Biochemist: The target is a MaoC-like domain-containing protein from a Rhodobiaceae bacterium: MNYKIGQKLDKWTFLVKQEYLVTWSQVLNDPNPIHLDNKKVEELGLGNKCINQGPANIAYILNCISSNFPEYQLIKINNKLNGNVFSDDRVSVEGQISDIEKKNDYLILSLFLDLHTQNQNNVLSSNAVIRLPNR

The starting design is a 66-residue minibinder: MKRIIKLLKELAKLEREVRKELSDAKSRNDIEYDMTIEEEDGTTVRVTAKYTSKKKTIEFTIEYTD

Predicted complex (target, then binder):
């Protein structure tokens, strides 16, 4: 496998449904009503649909990475949240290889990833460093 | 996957604290959280979360160190 700096990753997409926000709130033990009650979101001036959990958005980034590099090992990921994913949004995660460091036994890739929805670009920007077996 | 879920649970607690601060229109506080978890296999995971009021951004970092 010959990787190149600037090489684009395969896009990862996902339709967010309100039932998934409910499951995330239970898994994360996060009772914040902005994830569960769209009237609360409206009262706060944040929109008219429930807001997806930030950690769930990070999981979407990780899903894009694992779909492109099934044997990856995460070294580091930095995530900047600039906006919200709402219930019923269509999430798209795109990425590219930003750096490559070749070792004898393994490969280190730096990745830049971006999450956007049909309504907002750059909802989440991530820089990841991963390790791959050199095989 | 269970290791990532545990980390995401901690990040959820931090996001909830940051969102409480954001709901206070008068607040100009920065929030920073930095935690290190040592796994049974000797792997160390550093989790940072911060909110910078000047940038109005929330930043999460997960870093594995040997």
């Amino acid at each position: 496998m010959n990787y190149k700096i600037g090489q684009k990753l395969d896009k990862w997409t996902f339709l967010v449904k309100q039932e998934y926000l409910v499951t995330w709130s239970q898994v994360l033990n996060d009772p914040n009503p902005i994830h569960l009650d769209n009237k609360k979101v409206e009262e706060l001036g944040l929109g008219n649909k429930c807001i997806n959990q930030g950690p769930a958005n990070i999981a979407y980034i990780l899903n894009c990475i694992s779909s492109n590099f099934p044997e990856y090992q995460l070294i580091k990921i930095n995530n900047k949240l600039n906006g919200n994913v709402f219930s019923d949004d269509r999430v798209s995660v795109e990425g590219q290889i930003s750096d490559i460091e070749k070792k004898n036994d393994y490969l280190i890739l730096s990745l830049f990833l971006d999450l956007h929805t049909q309504n907002q670009n750059n909802v989440l920007s991530s820089n990841a460093v991963i390790r791959l077996p050199n095989r | 996957m269970k290791r990532i879920i545990k980390l995401l649970k901690e990040l959820a607690k931090l996001e909830r604290e940051v969102r409480k601060e954001l709901s206070d229109a008068k607040s100009r506080n920065d929030i920073e959280y930095d935690m290190t978890i040592e796994e049974e296999d000797g792997t160390t995971v550093r989790v940072t979360a911060k909110y910078t009021s000047k940038k109005k951004t929330i930043e999460f970092t997960i870093e594995y160190t040997d």

Where do they meet?

Structural biologist: The binder's first helix lies against target Trp24, Leu28, Pro55 and Leu62. Its third strand pairs with a target strand through backbone hydrogen bonds to Ile75, Ile77, Asn79 and Leu81. All structures and outcomes here are computed, not measured.

Biochemist: The first mutant edits the binder's helix: phenylalanine in place of Leu8, leucine in place of Ala12 and glutamine in place of Arg19. What happens?

Structural biologist: Leu8 touches target Trp24 and Pro55, Ala12 touches target Leu28, and Arg19 meets target Ile34 and hydrogen-bonds to target Asn84. Predicted binding is weaker. Phe8 adds target Ile58 and Ala59, and Leu12 adds target Asp30 and Pro55, but Gln19 loses the hydrogen bond. That loss, or crowding, may outweigh the extra packing.

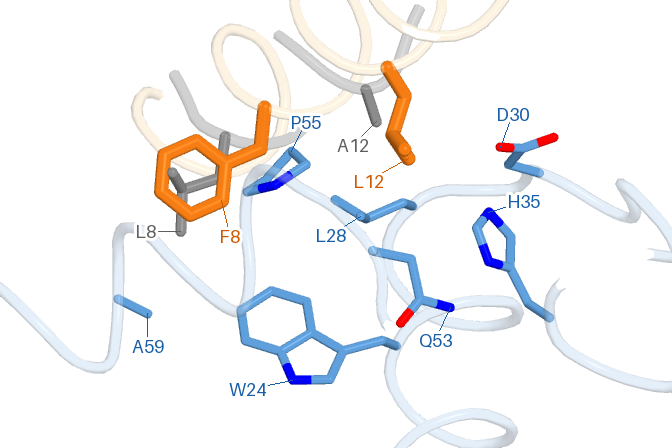
Phenylalanine in place of Leu8 and leucine in place of Ala12 near target Trp24 and Leu28, with old side chains gray, new ones orange and target residues blue. Throughout, dashed lines are the polar contacts of just the one model drawn; the text goes by what most predictions agree on, which may be fewer bonds.

Biochemist: What about proline in place of Thr57 and phenylalanine in place of Ile62, on the third strand?

Structural biologist: Thr57 grazes target Leu81 and Asn82, while Ile62 pairs and packs with target Ile77. Predicted binding is reduced. Phe62 keeps those contacts and Pro57 meets target Lys80 and Asn82, but binder Arg19 loses its partners. Proline may distort the strand, or the ring may shift the binder.

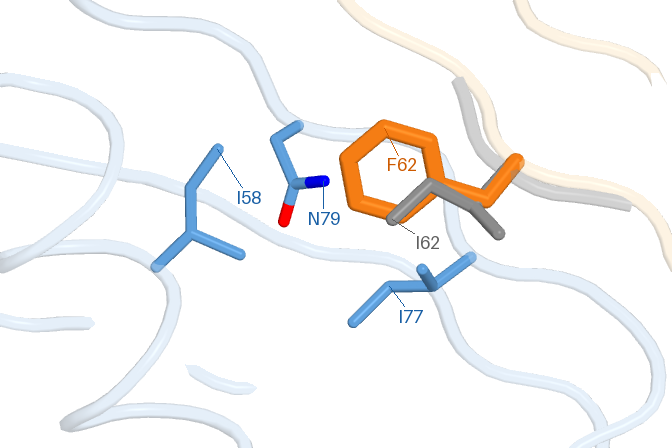
Phenylalanine in place of Ile62, with target Ile58, Ile77 and Asn79.

Biochemist: And aspartate in place of Lys55, with valine in place of Thr57?

Structural biologist: Lys55, in a loop, has no steady target contact, and Thr57 has only those glancing ones. This mutant outperforms the start in silico and becomes the parent for further edits. Asp55 also stays free, while Val57 rests against target Lys80. Valine plausibly suits both the strand and the lysine's hydrocarbon stem, though the loop's charge could matter too.

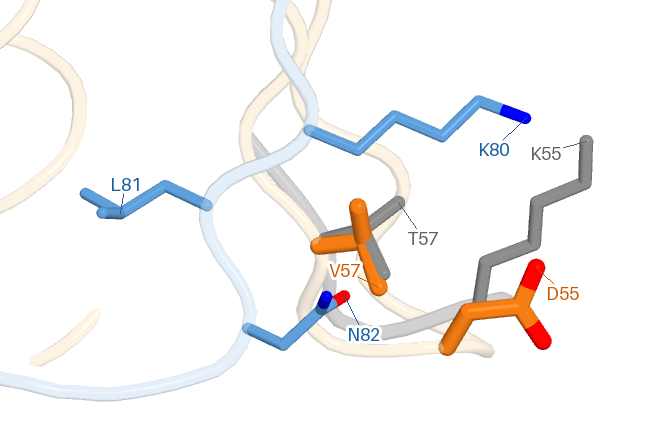
Valine in place of Thr57 and aspartate in place of Lys55, with target Lys80, Leu81 and Asn82.

Biochemist: How does tyrosine in place of Leu8 fare with glutamine in place of Glu63?

Structural biologist: Leu8 sits on target Trp24 and Pro55, and Glu63, in the third strand, lies against target Lys76. Predicted binding is essentially unchanged, so the parent stays. Both replacements keep those partners, and Tyr8 adds target Ala59. That gain may be offset as binder Ile4 and Tyr64 lose packing with target Leu62 and Ile75, respectively.

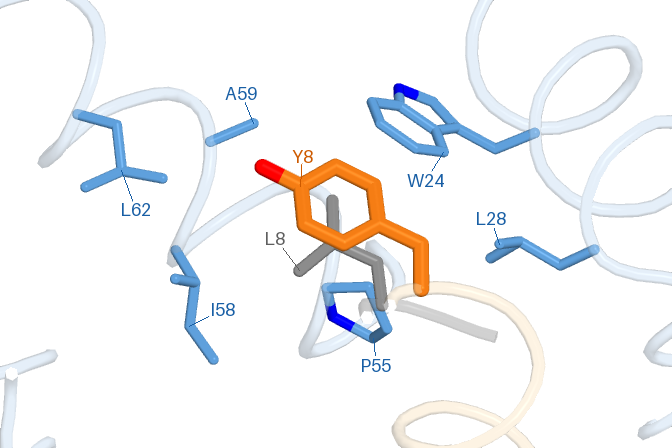
Tyrosine in place of Leu8, with target Trp24, Pro55 and Ala59.

Biochemist: And lysine in place of both Leu8 and Glu63?

Structural biologist: These again face target Trp24 and Pro55, and target Lys76. Predicted binding is far weaker, with no reliable placement of the binder. Burying a charge in a hydrophobic patch is a likely cost, as is setting one lysine beside another.

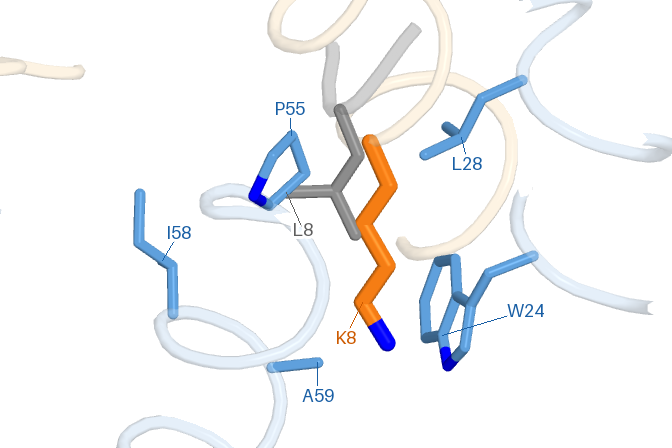
Lysine in place of Leu8, with target Trp24, Leu28 and Pro55.

Biochemist: What comes of arginine in place of binder Ile58 and isoleucine in place of Phe60?

Structural biologist: Their backbones pair with target Leu81 and Asn79, respectively, and the ring touches the target's own Ile58. The mutant underperforms in silico. The backbone bonds survive, but Ile60 packs against target Leu81 instead of target Ile58. Its shape may fit less well, although the arginine could share the blame.

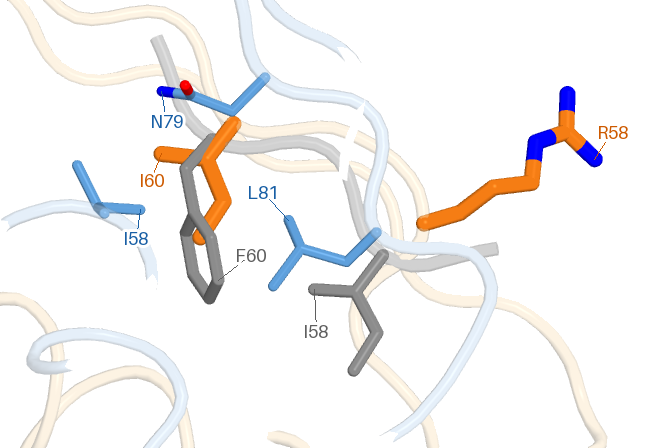
Isoleucine in place of Phe60 and arginine in place of binder Ile58, with target Ile58, Asn79 and Leu81.

Biochemist: Take methionine in place of Leu8, leucine in place of Ala12 and valine in place of binder Ile58.

Structural biologist: In the parent, these meet target Trp24 and Pro55, target Leu28, and the backbone of target Leu81. Predicted binding is greatly reduced. Those contacts persist, Met8 adds target Ala59, and Leu12 again reaches target Asp30 and Pro55, while binder Arg19 leaves target Ile34. Bulk at position 12 may displace the helix, but that edit isn't isolated.

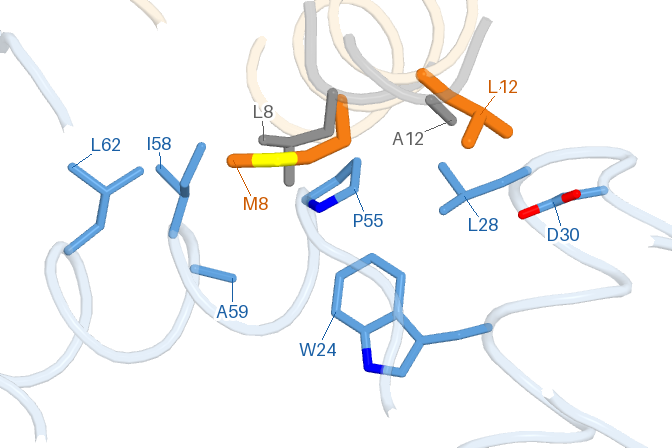
Methionine in place of Leu8 and leucine in place of Ala12, with target Trp24, Leu28 and Asp30.

Biochemist: What about aspartate in place of Glu15 and phenylalanine in place of Tyr64?

Structural biologist: Glu15, on the helix, hydrogen-bonds to the backbone of target Gly54 but sits near the like-charged target Asp30. Tyr64, on the third strand, lies against target Leu74 and Ile75. Predicted binding is much stronger, and both edits carry forward. Asp15 has no steady contact, and Phe64 keeps tyrosine's partners. Binder Ile5 trades target Val27 for Trp24, binder Leu8 gains target Ile58, and binder Glu59 swaps a hydrogen bond with target Asn78 for a salt bridge with target Lys80. The shorter acid may ease repulsion and let the helix settle.

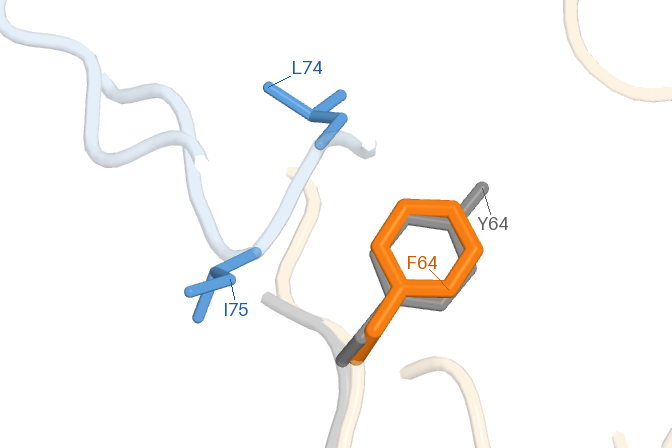
Phenylalanine in place of Tyr64, with target Leu74 and Ile75.

Biochemist: Then asparagine in place of Leu8 and arginine in place of Lys9?

Structural biologist: Leu8 now touches target Trp24, Pro55 and Ile58, and Lys9 touches target Val27 and Leu28. The mutant underperforms badly in silico, leaving no trustworthy pose to inspect. I suspect polar asparagine suits that hydrophobic patch poorly.

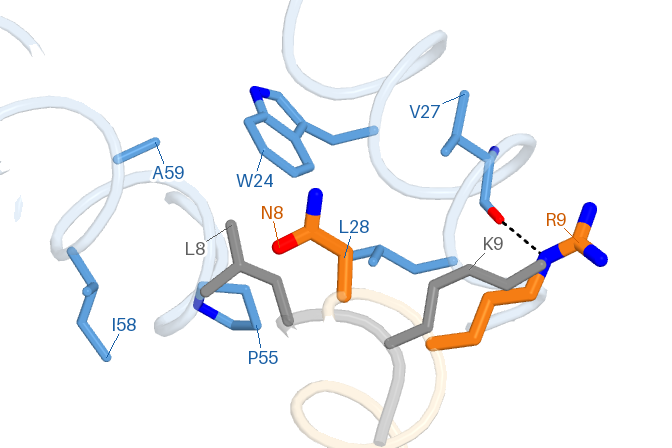
Asparagine in place of Leu8 and arginine in place of Lys9, with target Trp24, Val27 and Leu28.

Biochemist: How about phenylalanine in place of Leu11, asparagine in place of Arg16 and glycine in place of Phe64?

Structural biologist: On the helix, Leu11 brushes target Pro55 and Ile58, and Arg16 hydrogen-bonds to the backbone of target Asn29. Phe64 covers target Leu74 and Ile75. Predicted binding is much weaker. Phe11 packs more extensively and Asn16 bonds to target Asp30 and Asn32, but Gly64 retains only backbone pairing, and the salt bridge to target Lys80 disappears. Losing the ring and loosening the strand may outweigh the gains.

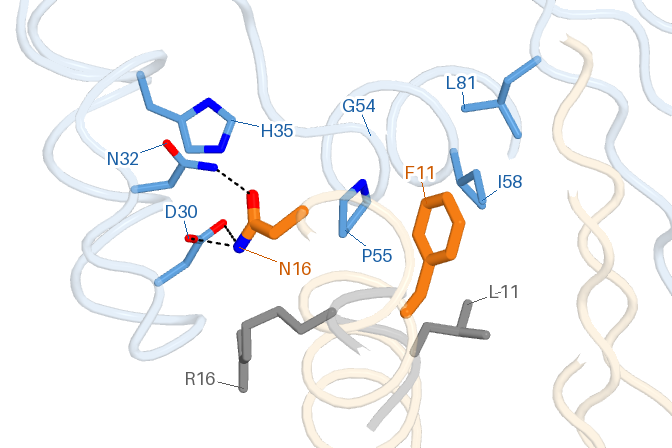
Phenylalanine in place of Leu11 and asparagine in place of Arg16, with target Asp30, Asn32, Pro55 and Ile58.

Biochemist: And proline in place of Arg16, arginine in place of binder Ile58 and isoleucine in place of Phe60?

Structural biologist: The originals hydrogen-bond to target Asn29, Leu81 and Asn79, respectively, and Phe60 also touches target Gly54, Pro55, Ile58 and Leu81. Predicted binding is sharply reduced, and the binder's position becomes uncertain. The strand edits are already unfavorable as a pair, and proline probably disrupts the helix as well.

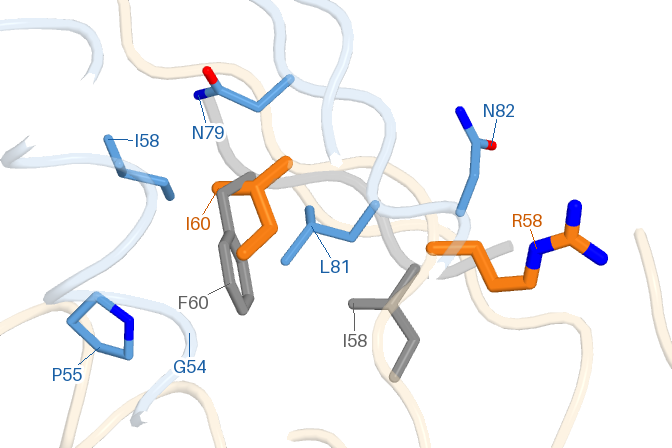
Isoleucine in place of Phe60 and arginine in place of binder Ile58, with target Pro55, Ile58 and Leu81.

Biochemist: What does glutamate in place of Ala12 do alongside tyrosine in place of Phe64?

Structural biologist: Ala12 just skims target Leu28 and Pro55, and Phe64 rests on target Leu74 and Ile75. Predicted binding is far weaker. Glu12 hydrogen-bonds to target His35 but presses against target Asp30. Binder Ile4, Ile5, Leu8 and Tyr64 all lose some packing. Bulk and charge repulsion at position 12 may pry the helix away.

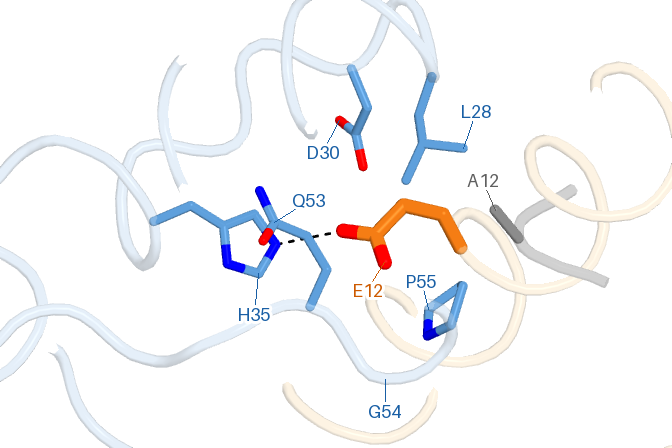
Glutamate in place of Ala12, with target Leu28, Asp30 and His35.

Biochemist: Consider arginine in place of Tyr33, leucine in place of Phe60 and tyrosine in place of Phe64.

Structural biologist: Tyr33, in the first strand, has no steady target contact. Phe60 touches target Gly54, Pro55, Ile58 and Leu81, and Phe64 touches target Leu74 and Ile75. Predicted binding is improved, making this the parent. Arg33 stays free, Tyr64 keeps both partners, and Leu60 holds target Ile58 and Leu81. Binder Glu59 and Thr61 gain contacts with target Asn78, though the salt bridge goes. Leucine may let the strand seat better, but no single edit can take the credit.

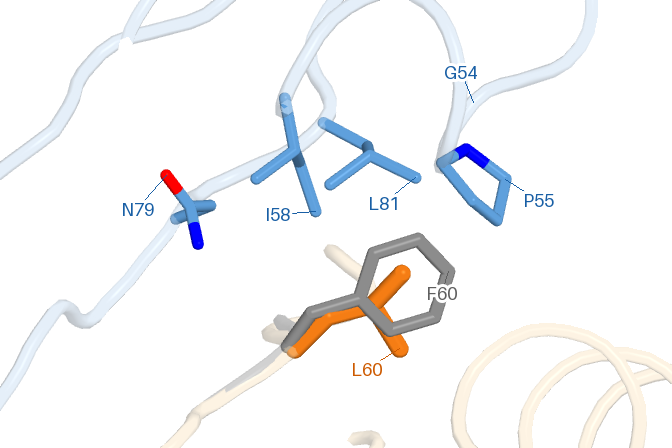
Leucine in place of Phe60, with target Ile58, Asn79 and Leu81.

Biochemist: What about lysine in place of Ile62 and tyrosine in place of Glu63?

Structural biologist: Ile62 packs against target Ile77, and Glu63 against target Lys76. The mutant underperforms by a wide margin in silico, and no dependable complex emerges. A charge facing that hydrophobic target isoleucine is a plausible cause.

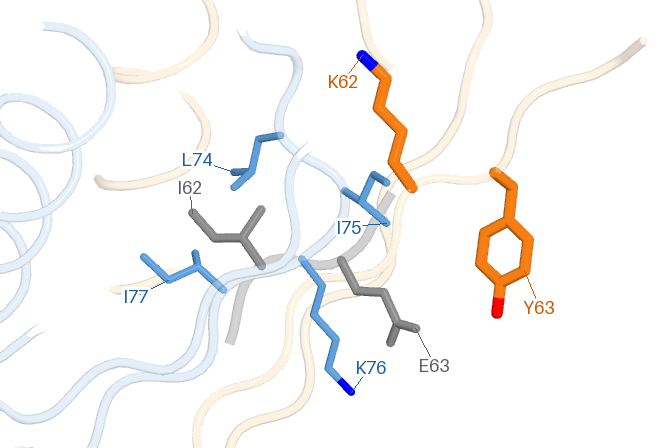
Lysine in place of Ile62 and tyrosine in place of Glu63, laid onto the parent's pose, with target Lys76 and Ile77.

Biochemist: And threonine in place of Val57, with phenylalanine in place of Leu60?

Structural biologist: Val57 touches target Lys80 and Leu81, and Leu60 touches target Ile58 and Leu81. Restoring these starting residues leaves predicted binding weaker. Thr57 makes only faint contacts, and although Phe60 adds target Gly54, binder Thr61 stops packing against target Asn78. Looser packing along the strand may explain it.

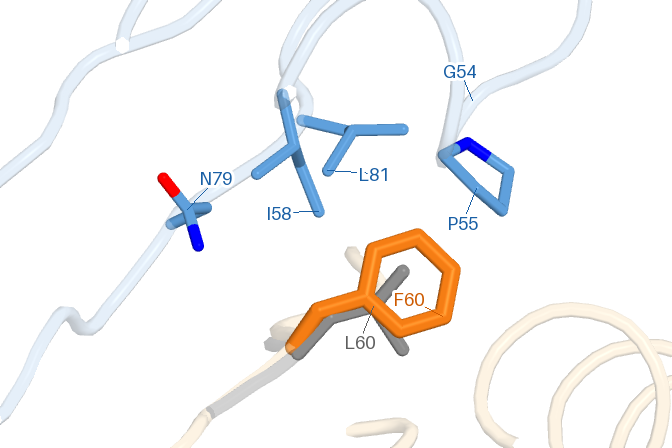
Phenylalanine in place of Leu60, with target Gly54, Ile58 and Leu81.

Biochemist: How does isoleucine in place of Glu59 fare with phenylalanine in place of Tyr64?

Structural biologist: Glu59 hydrogen-bonds to target Asn78 and lies against target Lys80, while Tyr64 covers target Leu74 and Ile75. Predicted binding is about unchanged, and the parent stays. Both replacements preserve the packing, suggesting that the glutamate's hydrogen bond and the tyrosine's hydroxyl matter little.

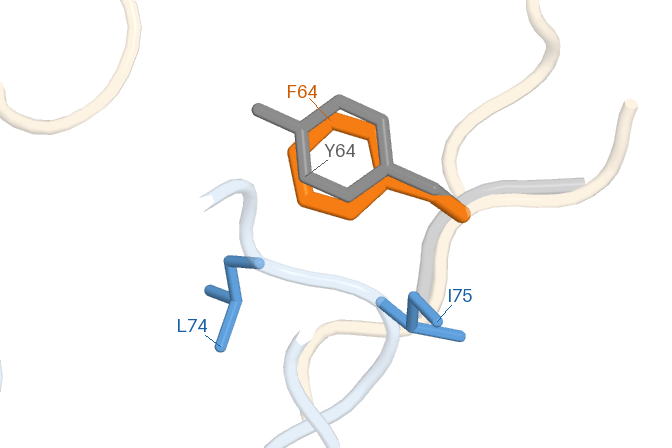
Phenylalanine in place of Tyr64, beside target Leu74 and Ile75.

Biochemist: Which design comes out best?

Structural biologist: The current parent, with a confidently modelled interface and far stronger predicted binding than the start. It carries aspartate in place of Glu15 and Lys55, arginine in place of Tyr33, valine in place of Thr57 and leucine in place of Phe60.

Its sequence is: MKRIIKLLKELAKLDREVRKELSDAKSRNDIERDMTIEEEDGTTVRVTAKYTSKDKVIELTIEYTD

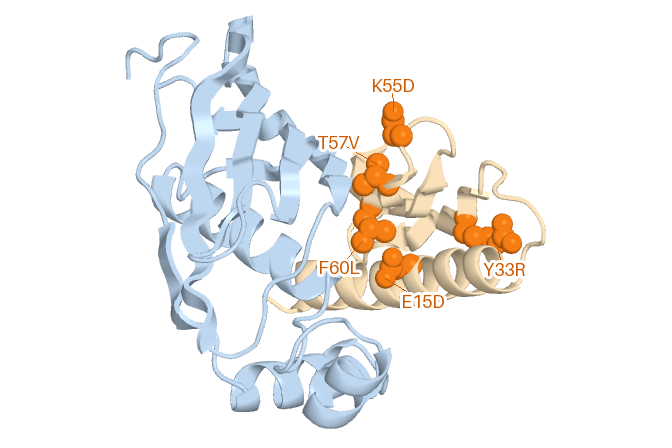
The final complex, with the target pale blue, the binder pale orange and side chains that differ from the start as orange spheres.

Biochemist: So what does this target want from a binder?

Structural biologist: The edits come in groups, so preferences at single positions are inferences. The predictions favor a strand paired along target Ile75 to Leu81 and backed by hydrophobic packing: binder Val57 against target Lys80, Leu60 against target Ile58 and Leu81, Ile62 against target Ile77, and tyrosine or phenylalanine at 64 over target Leu74 and Ile75.

On the binder's helix, they favor leucine at 8 against target Trp24 and Pro55, with tyrosine tolerated, a small alanine at 12 by target Leu28, and a short side chain at 15 that stays clear of target Asp30. They disfavor designs with lysine or asparagine at 8, leucine or glutamate at 12, lysine at 62, glycine at 64, or proline within the helix or pairing strand. Extra contacts alone don't ensure stronger predicted binding.